# Substitutions in a nanobody against a Pinctada fucata nacre protein

The target was a nacre protein from Pinctada fucata.

Target sequence: MTLWILSIVALLSCTYSYGEQNCAQFGMCSGEERFGDTGCYNPGDIMKYPEACLTLRCQKIGNRYKAVFEKIECYYKGRCFRNNETWLQNRGDQCFLWTCTVTNKKYRFRPEPTSCQGK

Starting nanobody, numbered sequentially along the chain: QVQLVESGGGLVQAGGSLRLSCAASGRTLDVPVVGWFRQAPGKEREIVGAISIYSTITYYADSVRGRVTISRDYAQNTVYLQMNSLKPEDTAVYYCAAAREYNFELFTKPEGYDYWGQGTQVTVSS

In silico complex, binder last:
Amino acid sequence: MTLWILSIVALLSCTYSYGEQNCAQFGMCSGEERFGDTGCYNPGDIMKYPEACLTLRCQKIGNRYKAVFEKIECYYKGRCFRNNETWLQNRGDQCFLWTCTVTNKKYRFRPEPTSCQGK
Amino acid sequence: QVQLVESGGGLVQAGGSLRLSCAASGRTLDVPVVGWFRQAPGKEREIVGAISIYSTITYYADSVRGRVTISRDYAQNTVYLQMNSLKPEDTAVYYCAAAREYNFELFTKPEGYDYWGQGTQVTVSS
């Protein structure tokens, strides 16, 4: 009882801060601070970041609590594109083919000049 | 190939401000991410912040959070680093970098980037 109370007070007195080791102390994963997520998540929880087309899952791996990649898609101006999805962009006198390529915790999504006939 | 050119560096008094610019030479900067890095004498090159070009989501290193802002000029194909409340420890060569792929694990590291500018010196006097 006393040790528990002292531990809680110590956490509050030490300028409690999200996004540090705090979540791991409670057996939880940290959210992605770059998306404004300072929360903690239980193993099995899904963490969605639609502004990056990113989905993570909190897992317990051995004695660690880790957010692992569940889904990565390419983001472009409010829309998510799946791996190998293409989009033909018409800029008037020139067209560009965008191909979403997702590999190994990264994505590539860039225009390449192409015919305006949908290829 | 994308060639990046930084500008806006110089000498400034502590507490002052500078805005650095990163422009792509000769073509549109159609990449998913641009990062700003800095290297002080005798130190490793370190992330200052990054911007996700297609979403405008930004990341800032803890050492500069609250004092810098990364923004993009949509029409001019330019990325800016606004630095305020400058300190002598901000003295460094500042680099912009771009990557053909957004690596969610390496975007804070130099090895996550493909194209680099030549750098611009920022010197903050006390």
């Amino acid at each position: 009882m006393t040790l528990w109370i002292l531990s809680i007070v110590a956490l509050l007195s030490c300028t409690y801060s999200y996004g540090e080791q705090n979540c791991a102390q409670f057996g939880m994963c940290s959210g992605e601070e770059r998306f404004g997520d300072t929360g903690c998540y239980n193993p099995g929880d899904i963490m969605k970041y639609p502004e990056a087309c990113l989905t993570l899952r909190c897992q317990k791996i051995g004695n660690r609590y880790k957010a692992v990649f569940e889904k990565i898609e390419c983001y472009y101006k409010g829309r998510c594109f799946r791996n190998n999805e293409t989009w033909l962009q018409n800029r008037g006198d020139q067209c560009f083919l965008w191909t979403c390529t997702v590999t190994n915790k990264k994505y590539r999504f860039r225009p390449e000049p192409t015919s305006c006939q949908g290829k | 190939q994308v060639q990046l050119v930084e500008s806006g560096g110089g000498l400034v008094q502590a507490g002052g401000s500078l805005r650095l610019s990163c422009a792509a030479s000769g073509r549109t900067l159609d990449v998913p991410v641009v990062g700003w890095f800095r290297q002080a004498p005798g130190k490793e090159r370190e992330i200052v912040g990054a911007i996700s070009i297609y979403s405008t989501i930004t990341y800032y290193a803890d050492s500069v959070r609250g004092r810098v802002t990364i923004s993009r000029d949509y029409a001019q194909n330019t990325v800016y680093l606004q630095m305020n409340s400058l300190k002598p420890e901000d003295t460094a060569v500042y680099y912009c970098a771009a990557a053909r792929e957004y690596n969610f694990e390496l975007f804070t590291k130099p090895e996550g980037y493909d194209y680099w500018g030549q750098g611009t010196q920022v010197t903050v006097s006390s």

All structures and binding changes described here were computed, not measured.

Mutant 1. In the S55L+Y102F+F104L variant, predicted recognition of the target was far poorer than in the starting design, which served as the reference. Binder Ser55 had rested on target Tyr75, binder Tyr102 had contacted target Arg34 and Tyr107, and binder Phe104 had covered target Leu54, Phe69, Ile72 and Tyr107. The mutant could not be placed reliably, so no single substitution could be blamed.

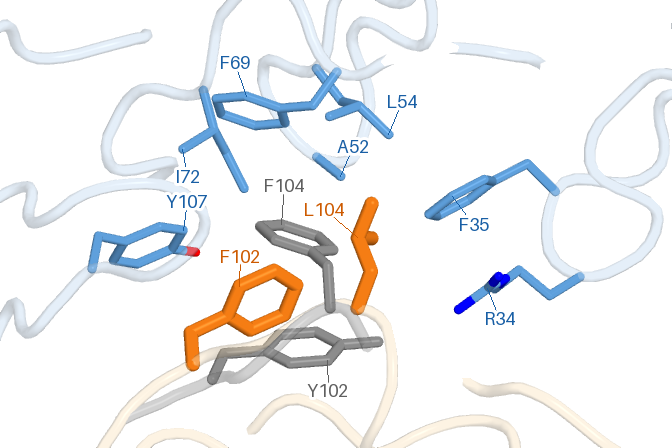
F104L and Y102F are shown near target Arg34, Leu54, Phe69, Ile72 and Tyr107, with old side chains gray, new ones orange and target residues blue. Dashes in these pictures mark polar contacts in a single prediction; the text follows the consensus of the predictions, so the two can differ.

Mutant 2. With I57H+E101L+N103W, the nanobody likely ranked far below the reference as a binder. Its Ile57 had touched target Phe35 and Glu51, while its Glu101 and Asn103 had both met target Lys106, the glutamate through a salt bridge. No dependable complex emerged, though removing an acid from this basic patch was one plausible cost.

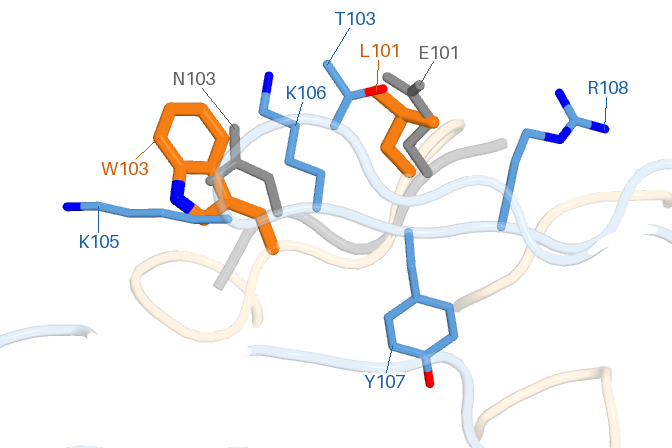
E101L and N103W are shown beside target Lys105, Lys106, Tyr107 and Arg108.

Mutant 3. With Y102F, the binder was predicted to grip the target worse. Phenylalanine kept the packing and backbone hydrogen bond with target Tyr107 but, lacking a hydroxyl, lost the hydrogen bond to target Arg34. Binder Pro32 and Tyr54 also lost contacts, and the gains elsewhere apparently did not compensate.

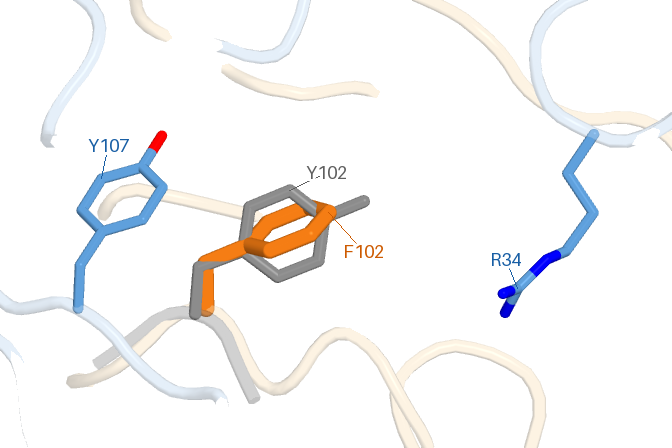
Y102F is shown with target Arg34 and Tyr107.

Mutant 4. Predicted affinity after P32V+Y102F+F104V improved, and this became the reference. Binder Phe102 now lay against target Phe35 and Ile72 as well as Tyr107. Binder Val104 gave up target Phe69 and Tyr107, kept Leu54 and Ile72, and added a backbone hydrogen bond to target Arg34. Binder Val32 only grazed target Tyr107, and binder Asp30 lost its salt bridge to target Arg91. Since Y102F alone had hurt, the gain depended on one or both valines; perhaps the smaller Val104 left room for the ring.

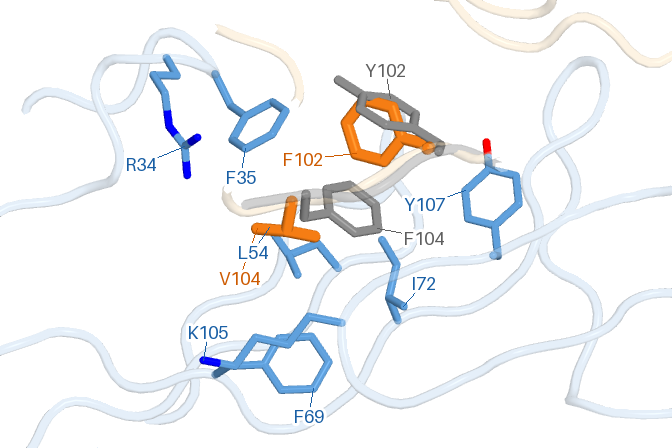
F104V and Y102F are shown among target Arg34, Phe35, Leu54, Ile72 and Tyr107.

Mutant 5. The sequence containing D30N+Y59E+V104L bound more loosely in the model and was set aside. Binder Glu59 gained a salt bridge with target Arg34, while binder Asn30 hardly reached target Pro111. Binder Leu104 retained only target Leu54, losing its backbone hydrogen bonds, and binder Glu105 parted from target Lys105. These losses may have outweighed the new charge pair.

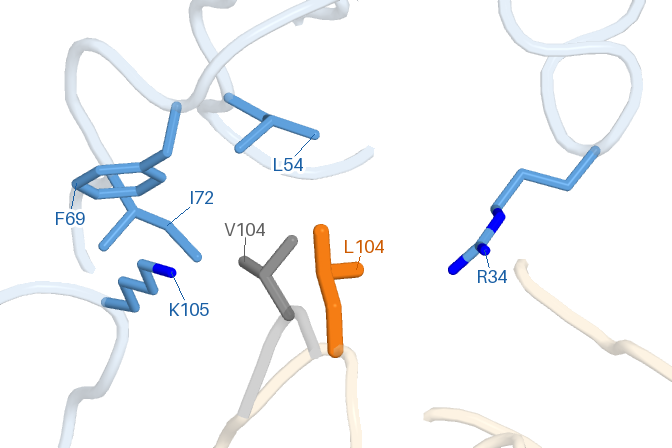
V104L is shown with target Arg34, Leu54, Ile72 and Lys105.

Mutant 6. The computed grip of the L29Y+S55N+E105L variant loosened sharply. Binder Tyr29 kept target Phe96 and Pro111 but lost Trp98, and binder Asn55 stayed on target Tyr75. Binder Leu105 still touched target Lys105 but could not pair with its charge, and the bridge from binder Glu101 to target Arg108 disappeared. Both poorer packing and lost salt bridges could have contributed.

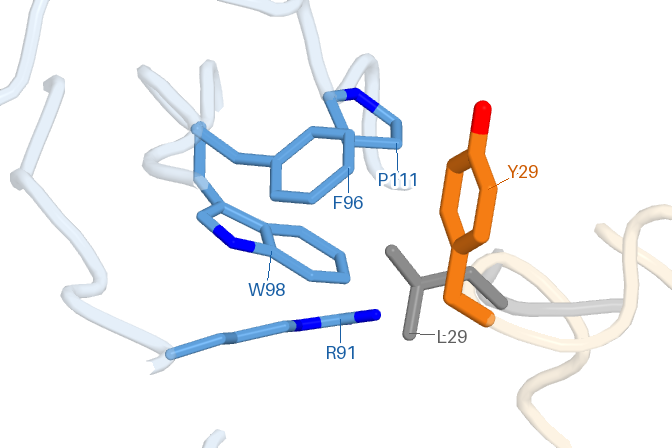
L29Y is shown near target Phe96, Trp98 and Pro111.

Mutant 7. In the E101L variant, modelled recognition was much poorer. Binder Glu101 had formed salt bridges with target Lys106 and Arg108, whereas leucine merely lay against target Lys106 and Tyr107. With no other contacts changing, this suggested that the basic strand needed an opposing charge, which hydrophobic packing could not replace.

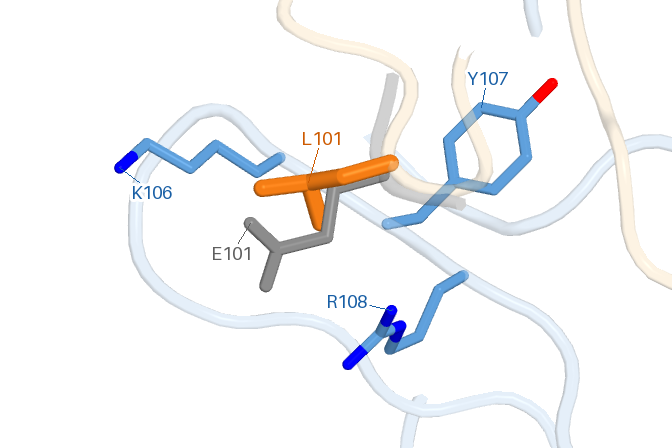
E101L is shown beside target Lys106, Tyr107 and Arg108.

Mutant 8. With V104E, the nanobody was expected to rank below the reference as a binder. Glutamate touched only target Phe69, giving up valine's packing on target Leu54 and Ile72 and its backbone bonds to target Arg34 and Lys105. A carboxylate is costly to remove from water, so it probably suited this hydrophobic patch poorly.

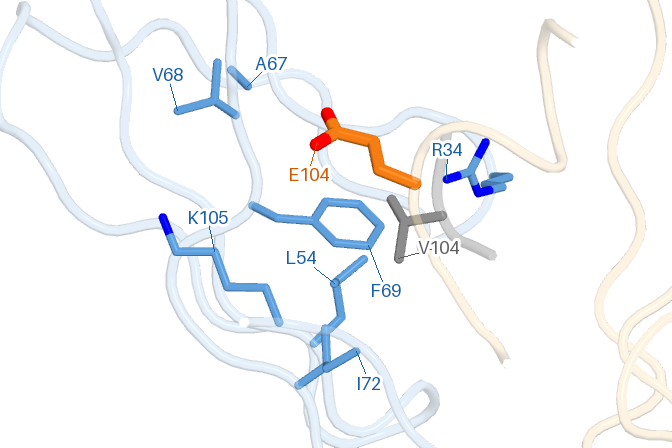
V104E is shown among target Arg34, Leu54, Phe69, Ile72 and Lys105.

Mutant 9. With F102L, the binder gripped far worse in the prediction. Leucine held on to target Tyr107 but missed target Phe35 and Ile72, and binder Val104 and Phe107 lost contacts too. A broad aromatic ring seemed necessary to span these residues and support the surrounding loop.

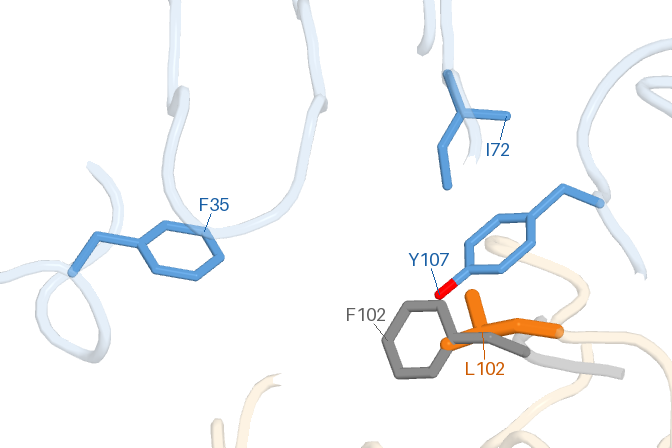
F102L is shown with target Phe35, Ile72 and Tyr107.

Mutant 10. Computed affinity after F107V was reduced. Binder Phe107 had lain against target Arg34 and Phe35, but valine scarcely reached Arg34, and binder Phe102 also lost target Phe35. Aromatic rings pack well against both arginine and other rings, and valine was probably too small to stand in.

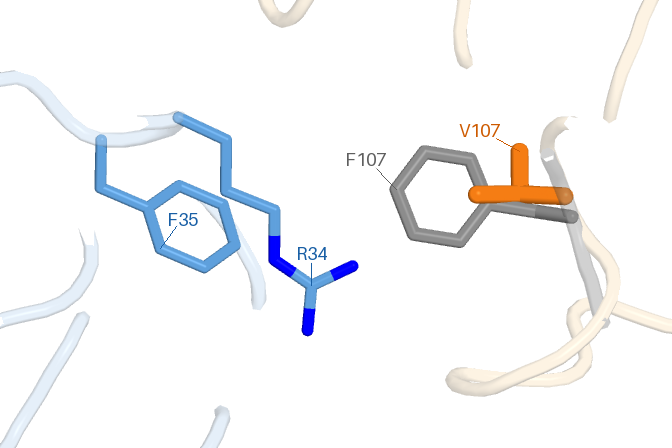
F107V is shown beside target Arg34 and Phe35.

Mutant 11. The sequence containing D30S was predicted to bind more tightly and became the reference. Binder Asp30, by then without a salt bridge, had rested on target Pro111, which serine only brushed. Elsewhere, binder Val32 and Tyr54 gained packing on target Phe109, and Tyr54 regained target Trp98, although binder Val104 lost target Ile72. Removing an unpaired charge may have let the loops settle onto this hydrophobic surface.

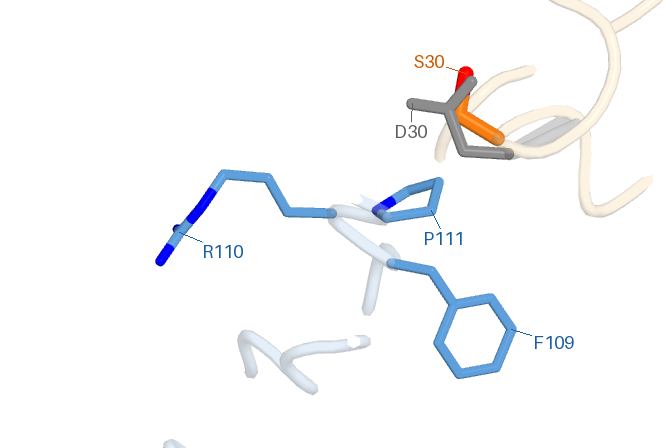
D30S is shown near target Phe109, Arg110 and Pro111.

Mutant 12. The modelled grip of the S52A+Y59F+F107Y variant neither tightened nor loosened appreciably, so the reference stood. Binder Ala52 lost a marginal contact with target Tyr107. The new binder rings at 59 and 107 both stayed on target Arg34, though the latter lost target Phe35. Binder Glu101 lost its bridge to target Arg108, yet these conservative changes appeared tolerable as a group.

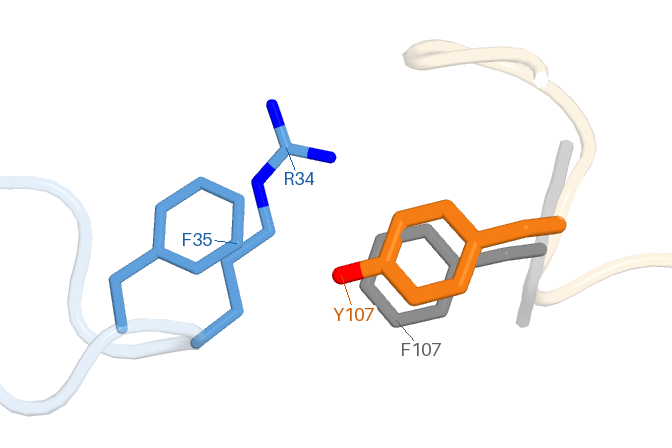
F107Y is shown with target Arg34 and Phe35.

Mutant 13. In the E105S variant, predicted recognition was far poorer. Binder Glu105 had packed against target Lys105 and formed a salt bridge with it; the short, neutral serine did neither. Neighbouring binder Val104 also lost target Leu54 and its backbone bond to target Lys105, suggesting that the charge pair helped anchor this stretch of CDR3, the third binding loop.

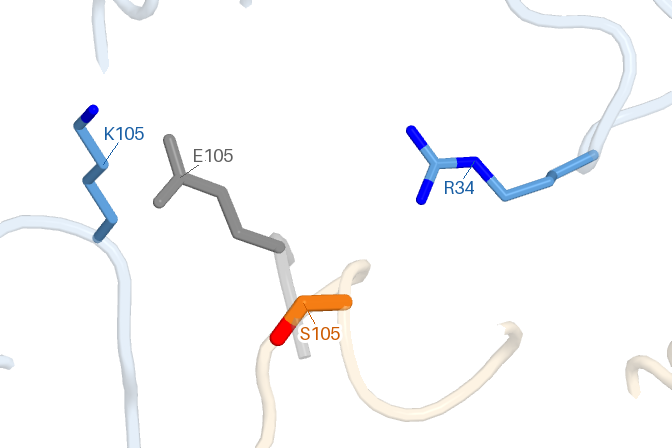
E105S is shown near target Arg34 and Lys105.

Mutant 14. With S30N, the nanobody likely ranked alongside the reference as a binder, and serine was retained. Asparagine made fuller contact with target Pro111 without evident benefit. The similar showing of two neutral residues supported the idea that losing aspartate's charge had mattered more than size.

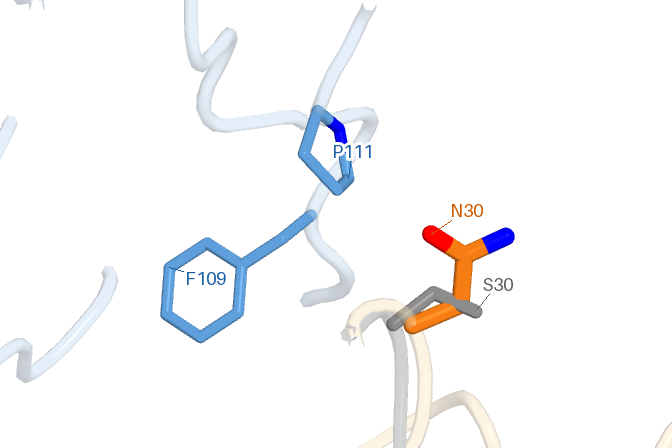
S30N is shown beside target Phe109 and Pro111.

Mutant 15. With Y59P, the binder was computed to grip much worse. Proline still touched target Arg34, as tyrosine had, so the local contact did not explain the drop. Binder Tyr54, however, lost target Trp98 and Phe109. Proline restricts the backbone and lacks an amide hydrogen, and it may have distorted the CDR2 loop.

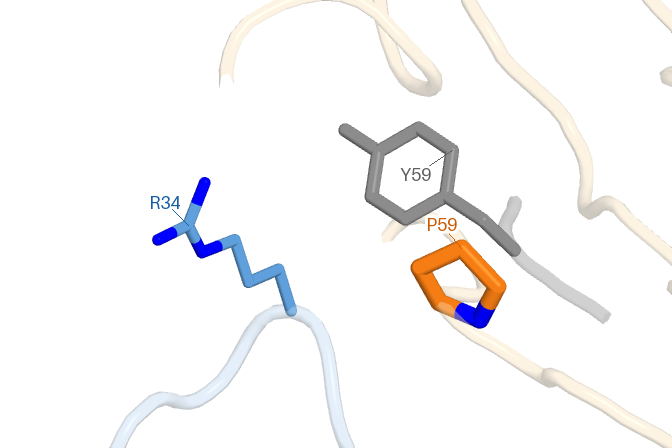
Y59P is shown with target Arg34.

Mutant 16. Expected affinity after S55I+F102M+T108W was greatly reduced. Binder Ser55 had touched target Tyr75, binder Phe102 had spanned target Phe35, Ile72 and Tyr107, and binder Thr108 had skimmed target Arg34. The mutant's placement was too uncertain to give new contacts. Losing the ring at 102 was a reasonable suspect given F102L, but the other two substitutions also added bulk.

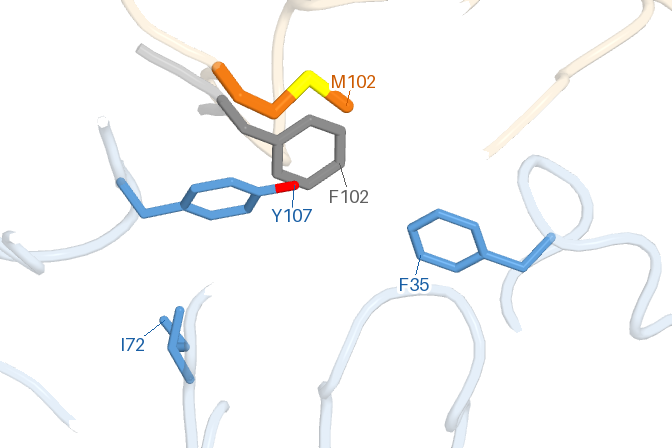
F102M is shown among target Phe35, Ile72 and Tyr107.

Mutant 17. The sequence containing F107W bound more tightly in the model and became the reference. Tryptophan kept phenylalanine's contacts with target Arg34 and Phe35, and binder Thr108 now also rested on that arginine. The larger ring probably covered this surface more fully, consistent with the loss seen for valine and the apparent tolerance of tyrosine.

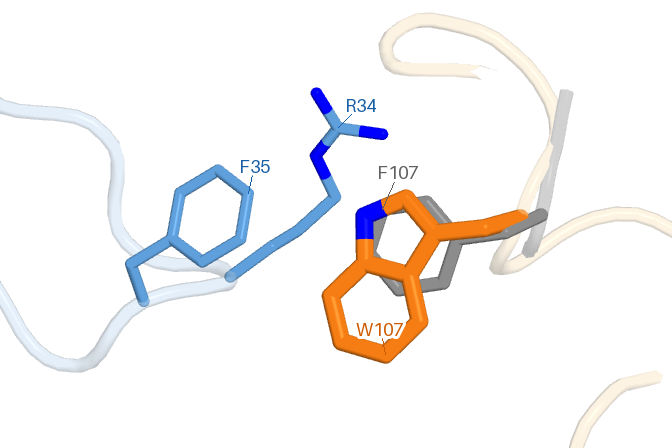
F107W is shown beside target Arg34 and Phe35.

The best design overall was mutant 17, which carried D30S+P32V+Y102F+F104V+F107W and was predicted to bind far better than the start, with a confidently modelled interface.

Final sequence: QVQLVESGGGLVQAGGSLRLSCAASGRTLSVVVVGWFRQAPGKEREIVGAISIYSTITYYADSVRGRVTISRDYAQNTVYLQMNSLKPEDTAVYYCAAAREFNVELWTKPEGYDYWGQGTQVTVSS

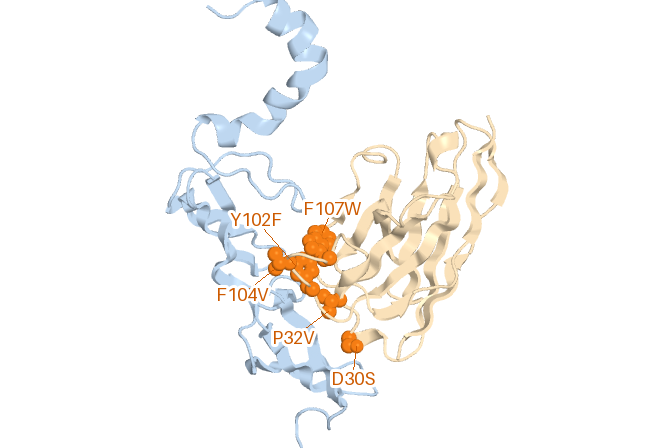
The whole final complex is shown with the target pale blue, the binder pale orange and the side chains that differ from the start as orange spheres.

The predictions favored a binder whose CDR3 carried the interface, pairing its backbone at 102 and 104 with target Tyr107 and Lys105. They favored glutamates at binder 101 and 105, facing target Lys106 and Lys105 respectively. Between these, phenylalanine at 102 suited target Phe35, Ile72 and Tyr107 when accompanied by valines at binder 32 and 104, the latter against target Leu54. Binder 107 did best with a large aromatic residue, tryptophan, over target Arg34 and Phe35.

Outside CDR3, the favored designs kept binder Leu29 and Tyr54 on the hydrophobic surface around target Trp98, a small neutral polar residue at binder 30, and an aromatic ring at binder 59. The changes to avoid, by these predictions, were neutralizing either glutamate, removing the ring at 102 or 107, placing glutamate or possibly leucine at 104, and introducing proline at 59.